Q: A lysine on one helix of bacterial 50S ribosomal protein L13 offers a binder a charged tip, a greasy stem and a backbone to hydrogen-bond with. How does this 67-residue minibinder sit around it?

The target: MEHTIDAQGRTIGRVASDVAVLLRGKSHPTFARQLIPQDKVTVLNADKLQISERRAEGKTYRSHSGQPGGEKKETLARLRARKGTPELLRKAVYGMLPGNRLRAVMMKNLTIKK

The starting binder: MERILNEFFERYEEELKNVREEDYPYFMELFMEVLREKGVSEDDIPDIVEDFVIRFLYLVGEVAADD

The two are predicted to dock like this:
């Protein structure tokens, strides 16, 4: 089964959650014969994903050291430029999949297009 | 909430001093275990995971830049 998700205007976390559900299969295995992931997911417009406004504004993460967090907005923008939004999405999906041998197979079924 | 995220990075500060991107699977699993311990709602998990990925990769970049 092949699935397509349009990422435009959506947040990375929400898209990653939907992707993870699809990669695990909608007709979840009734038992062992359906442990092999068969669903493929293609994400379109990954460059148009939003980062949540809370993250984009770089809310201050005050540690015991007390450093101001105003510079985090520009650091986040630099991170997006350096890593690209597709990589952020891929890591988020990884974290939402079960941590077993099939995760690598499920990640191979994920295609992310700009 | 940001409080859970801040607590994680403070709690594991020593382990994260030399963190590299290849360490992501280990710390992501550790973070997910913390979320389970705190009883975080499944509705909140997508946003929290997004925040974790961004913060983790930011930290990796800071460690590399300090070399």
């Amino acid at each position: 089964m092949e699935h397509t998700i349009d990422a435009q205007g959506r947040t990375i976390g929400r898209v990653a959650s939907d992707v993870a559900v699809l990669l695990r299969g909608k007709s979840h295995p009734t038992f062992a014969r359906q442990l092999i992931p068969q669903d493929k997911v293609t994400v379109l417009n990954a460059d148009k994903l939003q980062i949540s406004e809370r993250r984009a504004e770089g809310k201050t993460y005050r540690s015991h050291s007390g450093q101001p967090g105003g510079e985090k907005k520009e650091t986040l923008a630099r991170l997006r430029a350096r890593k690209g939004t597709p990589e952020l999405l891929r890591k988020a999906v990884y974290g939402m999949l079960p941590g077993n041998r099939l995760r690598a197979v499920m990640m191979k079924n994920l295609t992310i297009k700009k | 909430m940001e409080r859970i995220l801040n607590e994680f990075f403070e709690r594991y500060e020593e382990e994260l001093k030399n963190v590299r991107e290849e360490d992501y699977p280990y710390f992501m699993e550790l973070f997910m275990e913390v979320l389970r311990e705190k009883g975080v709602s499944e509705d909140d998990i997508p946003d929290i995971v997004e925040d974790f990925v961004i913060r983790f990769l930011y930290l990796v970049g800071e460690v590399a830049a300090d070399d």

A: The structures and outcomes here are all computed, so every verdict on binding is a prediction and not a measurement. That lysine, the target's Lys91, meets the binder's second and third helices. The second also lies against target Tyr94 and Gly95, while the third runs from target Arg14 across to Leu79. Each variant is compared with the baseline, the best design so far.

Q: Does editing the binder's Pro25 to Leu weaken or strengthen its association with the target?

A: It weakens it greatly, by prediction. Both side chains rest on target Tyr94 from the second helix, but with leucine, binder Tyr24 leaves that ring, binder Val53 leaves target Lys91, and binder Glu50 loses its hydrogen bond to target Ser52. The larger side chain may disturb how both helices sit.

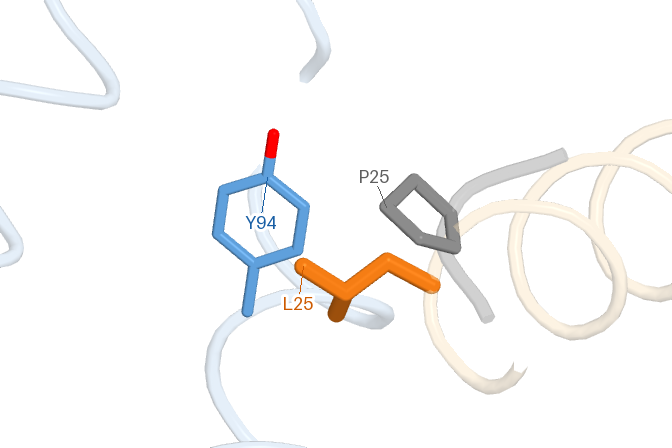
Pro25 to Leu beside target Tyr94, with the old side chain gray, the new one orange and the target blue. Throughout, dashed lines are the polar contacts of just the one model drawn; some don't hold up in repeat predictions, and the text doesn't count them.

Q: Is binding diminished in the variant with Glu29 to Asp, Asp66 to Asn and Asp67 to Gln?

A: No, predicted binding is enhanced, and all three edits enter the baseline. Asp29, in the second helix, keeps the salt bridge to target Arg103 with a shorter side chain. The other edits remove negative charge from the binder's tail, which has no lasting contact before or after. No single edit can take the credit.

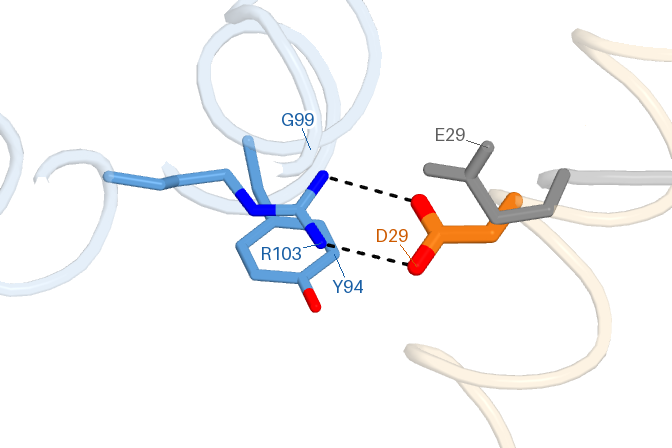
Glu29 to Asp, with target Tyr94, Gly99 and Arg103.

Q: What does Met28 to Gly do to affinity?

A: It lowers predicted affinity sharply, leaving no reliable bound arrangement. Met28 reaches from the second helix onto target Gly95, whose lack of a side chain leaves room for a long neighbor. A glycine in the binder probably leaves that space empty and may loosen its own helix.

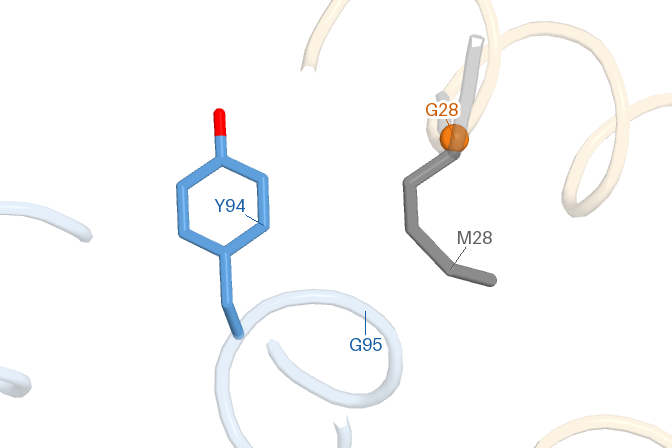
Met28 to Gly laid onto the baseline's pose, with target Tyr94 and Gly95.

Q: Do Glu50 to Arg, Val53 to Ala and Leu57 to Met together weaken or strengthen the association?

A: They weaken it severely in the model, and the binder's placement becomes uncertain. All are in the third helix. Glu50 hydrogen-bonds to the backbone of target Gly13 and Ser52, Val53 fits against target Leu88, Lys91 and Ala92, and Leu57 against target Leu79 and Lys91. Reversed charge, altered packing or both could be responsible.

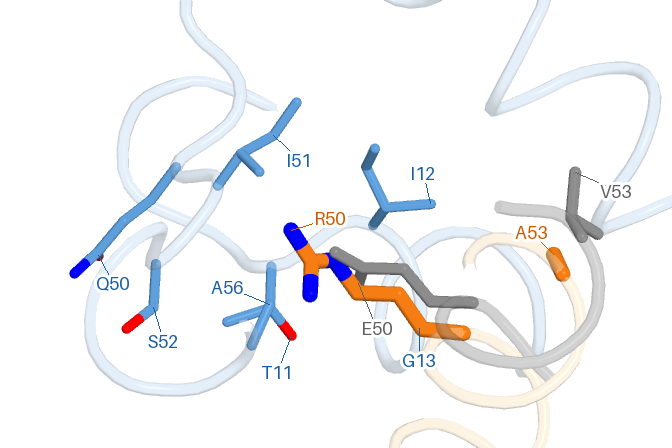
Glu50 to Arg and Val53 to Ala, with target Ile12, Gly13, Ile51 and Ser52.

Q: Is binding diminished with Ile45 to Val?

A: No, it is predicted to be undiminished, and the baseline stays. Either side chain only grazes target Met96 from the third helix, so the missing carbon probably has little to do there.

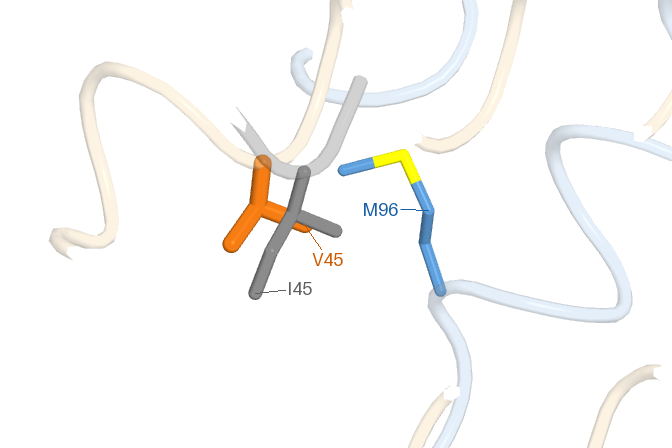
Ile45 to Val, with target Met96.

Q: What does Asp51 to Ala do to affinity?

A: Nothing meaningful; computed affinity holds steady. Asp51, in the third helix, pairs with target Arg55 in the starting design but has no stable partner in this baseline. Alanine leans on that arginine, while binder Asp43 loses a backbone hydrogen bond to target Arg14. The edit is not kept.

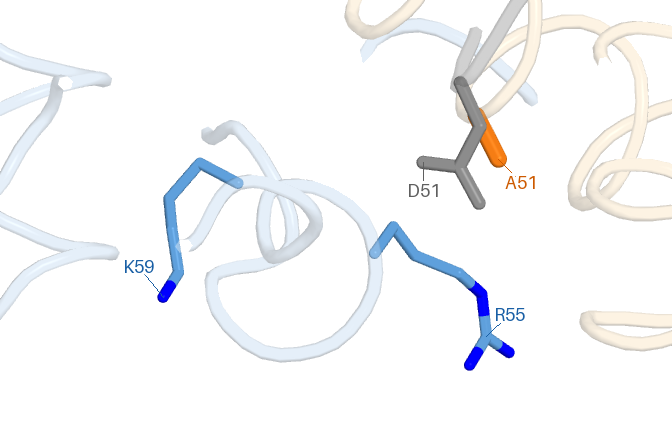
Asp51 to Ala, with target Arg55 and Lys59.

Q: Does the variant with Glu2 to Thr, Glu21 to Trp and Leu57 to Gln associate more weakly or more strongly?

A: Far more weakly, by prediction, with no dependable pose. Glu2, in the first helix, has no regular partner in the baseline. Tryptophan cannot replace the salt bridges from second-helix Glu21 to target Lys83 and Lys91, and glutamine puts a polar group where Leu57 meets target Leu79. Either could hurt, but their effects are not separated.

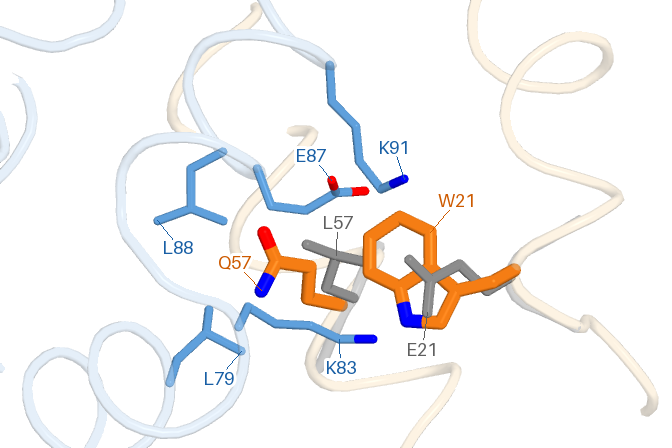
Glu21 to Trp and Leu57 to Gln laid onto the baseline's pose, with target Leu79, Lys83 and Lys91.

Q: Is binding diminished with Glu21 to Asp, Met28 to Asn and Asp43 to Glu?

A: Yes, predicted binding is diminished. Asp21 keeps the salt bridge to target Lys91 but loses Lys83. Asn28 only brushes target Tyr94, Gly95 and Arg103, where methionine lies firmly on Gly95. Glu43, in the third helix, gives up the backbone hydrogen bond to target Arg14. Elsewhere, binder Pro46 and Tyr58 come away from target Met96 and Thr75, respectively.

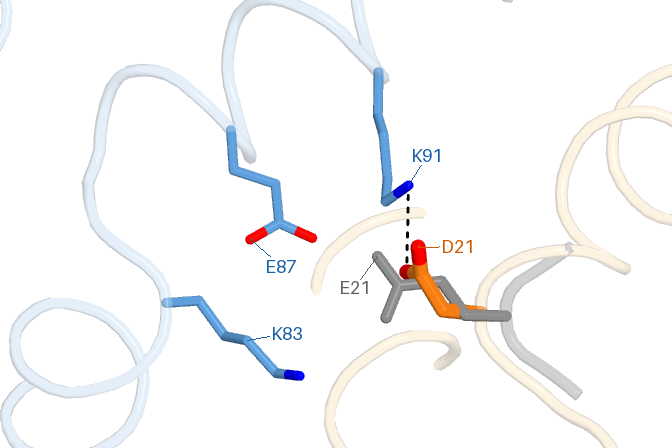
Glu21 to Asp, with target Lys83, Glu87 and Lys91.

Q: What does Glu21 to Asp alone do to affinity?

A: Modelled affinity holds steady, so Glu21 stays. Again the bridge to target Lys83 goes and the one to Lys91 remains, while binder Leu57 gains target Leu88 and binder Arg55 gains target Tyr61. The previous variant's loss therefore probably involves its edits at 28 or 43.

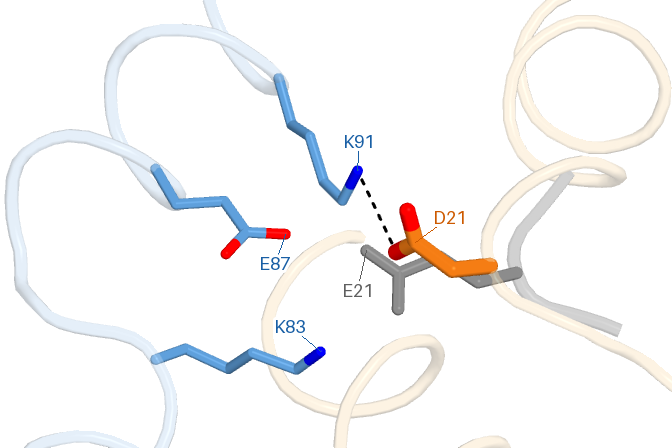
Glu21 to Asp alone, with target Lys83, Glu87 and Lys91.

Q: Do Met28 to Ile, Asp47 to Tyr and Asp51 to Asn weaken or strengthen the association?

A: They weaken the predicted association greatly, and no clear binding position emerges. Branched isoleucine may fit target Gly95 less well than flexible methionine, and tyrosine removes the third-helix charge that pairs with target Arg14 and Arg54. Binder position 51 tolerates alanine, making it a less likely cause.

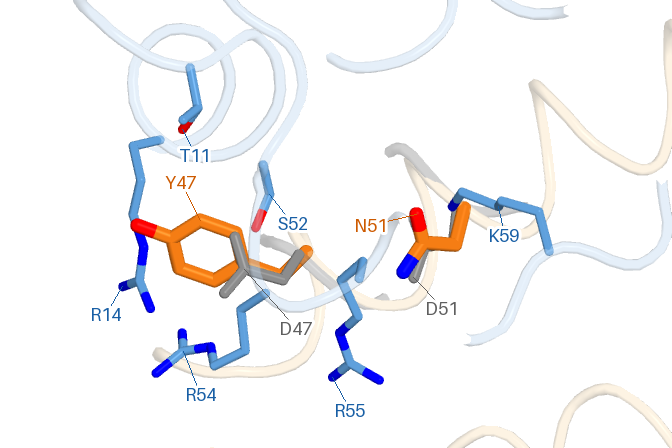
Asp47 to Tyr and Asp51 to Asn laid onto the baseline's pose, with target Arg14, Arg54 and Arg55.

Q: Is binding diminished with Asp44 to Val?

A: No, expected binding is about the same, and the edit is not carried forward. Neither residue holds a target contact from this third-helix position, although binder Glu2 now touches target Lys59.

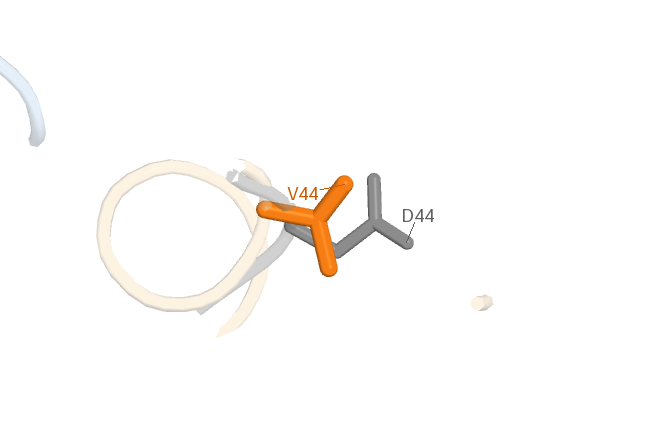
Asp44 to Val, with no target residue near enough to draw.

Q: What does Ile54 to Leu do to affinity?

A: Nothing meaningful in the prediction, so Ile54 stays. This third-helix side chain keeps target Leu76 and trades Ile51 and Leu79 for Leu88. Binder Asp47 gains a salt bridge to target Arg55, while hydrogen bonds to target Arg14 and Ser52 go. The hydrophobic patch seems to accept either shape.

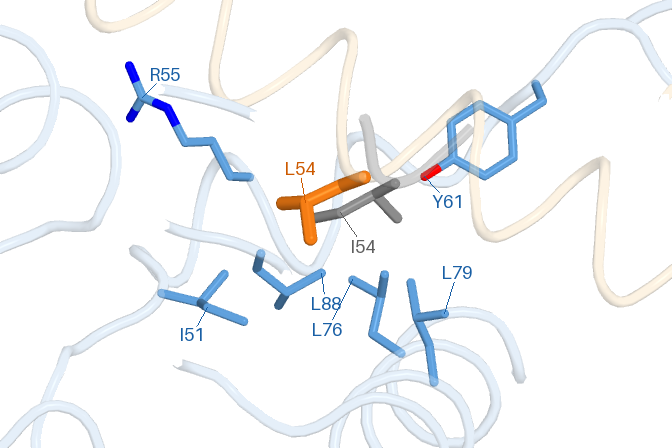
Ile54 to Leu, with target Ile51, Leu76, Leu79 and Leu88.

Q: Does Glu50 to Ile weaken or strengthen the association?

A: Neither, as modelled, and the baseline is unchanged. Isoleucine gives up the hydrogen bonds to the target's backbone and nestles against its Ile12 and Gly13. The binder shifts, its Asp47 swapping target Arg14 for Arg55. Packing may compensate, so those hydrogen bonds do not look indispensable.

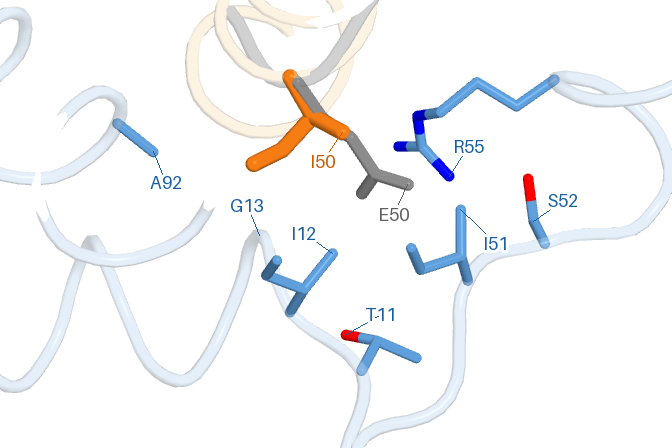
Glu50 to Ile, with target Ile12, Gly13, Ser52 and Arg55.

Q: Is binding diminished with Asp29 to Lys, Val49 to Arg and Leu57 to Val?

A: Yes, heavily in the prediction, with no trustworthy pose. Lysine puts a like charge by target Arg103. Arginine brings bulk and charge where third-helix Val49 fits against target Ala92 and Met96, and Val57 has less reach toward target Leu79. Any of these could contribute.

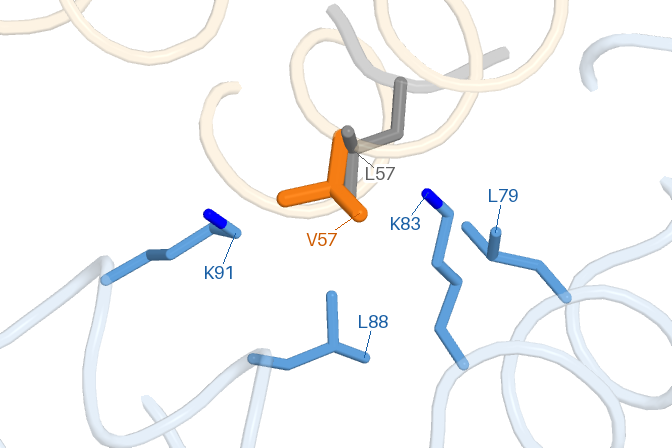
Leu57 to Val, with target Leu79, Lys83, Leu88 and Lys91.

Q: What does Tyr24 to Phe do to affinity?

A: Predicted affinity holds steady, and Tyr24 remains. This second-helix residue loses its hydrogen bond to the backbone of target Lys91 but still lies against Lys91 and Tyr94, suggesting that the ring is enough without its hydroxyl.

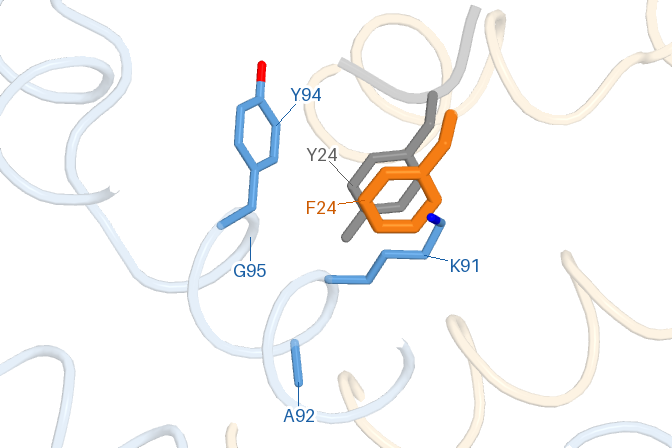
Tyr24 to Phe, with target Lys91, Ala92, Tyr94 and Gly95.

Q: Does Met1 to Ser weaken or strengthen the association?

A: It strengthens the computed association and joins the baseline. Methionine, in the loop at the binder's start, has no persistent contact, and small, polar serine only skims target Arg55. So faint a contact does not explain the gain.

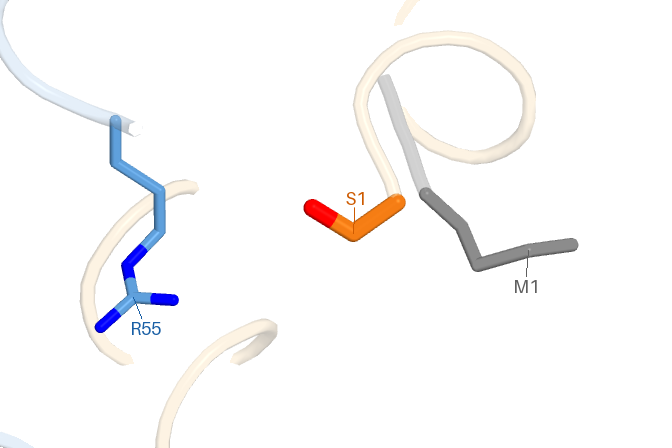
Met1 to Ser, with target Arg55.

Q: Is binding diminished when the binder has Pro25 to Tyr, Arg55 to Glu and Tyr58 to Asn?

A: Yes, greatly, by prediction. Tyr25 still meets target Tyr94. In the third helix, Glu55 just reaches target Tyr61 and Arg62, where arginine has no stable contact, and Asn58 exchanges packing on target Thr75 for glancing touches. The binder moves, its Val53 leaving target Lys91 and its Leu57 leaving target Lys83. Bulk at 25 may hurt, as with leucine, but is not isolated here.

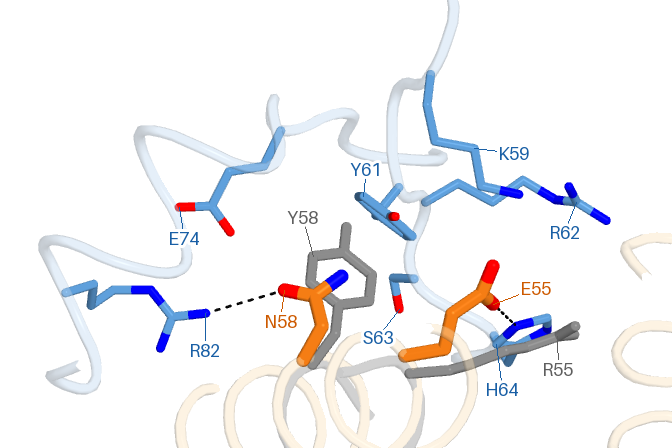
Tyr58 to Asn and Arg55 to Glu, with target Tyr61, Arg62 and Arg82.

Q: What does Tyr58 to Met do to affinity?

A: It raises predicted affinity, giving a new baseline. Methionine keeps the contact with target Thr75 and adds Leu76. A flexible, nonpolar chain probably follows this helix surface better than a rigid ring.

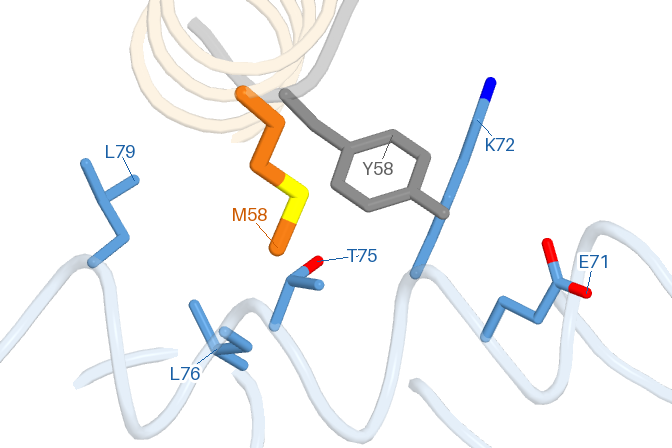
Tyr58 to Met, with target Thr75, Leu76 and Leu79.

Q: Which design comes out best overall?

A: The one carrying Met1 to Ser, Glu29 to Asp, Tyr58 to Met, Asp66 to Asn and Asp67 to Gln. It ranks far above the start, with a confidently predicted interface.

Its sequence: SERILNEFFERYEEELKNVREEDYPYFMDLFMEVLREKGVSEDDIPDIVEDFVIRFLMLVGEVAANQ

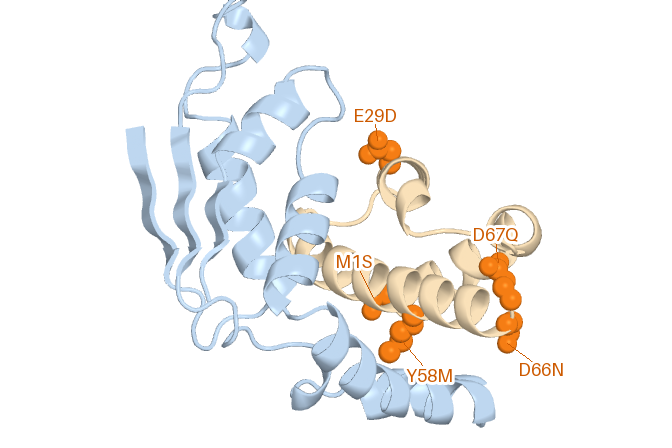
The final complex, with the target pale blue, the binder pale orange and side chains that differ from the start as orange spheres.

Q: So what does this target want from a binder?

A: The predictions favor a nonpolar core flanked by acidic residues. On the binder's second helix, that means a ring at 24 and compact Pro25 by target Tyr94, with long Met28 over target Gly95. On the third, Val49, Val53, Ile or Leu at 54, Leu57 and Met58 cover the target from Met96 to Thr75. Acids at binder positions 21, 29 and 47 face target Lys91, Arg103 and Arg14, respectively. The evidence for 29, 47, 49, 53 and 57 comes only from contacts and combined edits.

The predictions tolerate the single edits at binder positions 44, 45, 50 and 51. They disfavor leucine at 25 and glycine at 28 and, less certainly, polar or charged groups in the core and the loss of acids facing the target's lysines and arginines.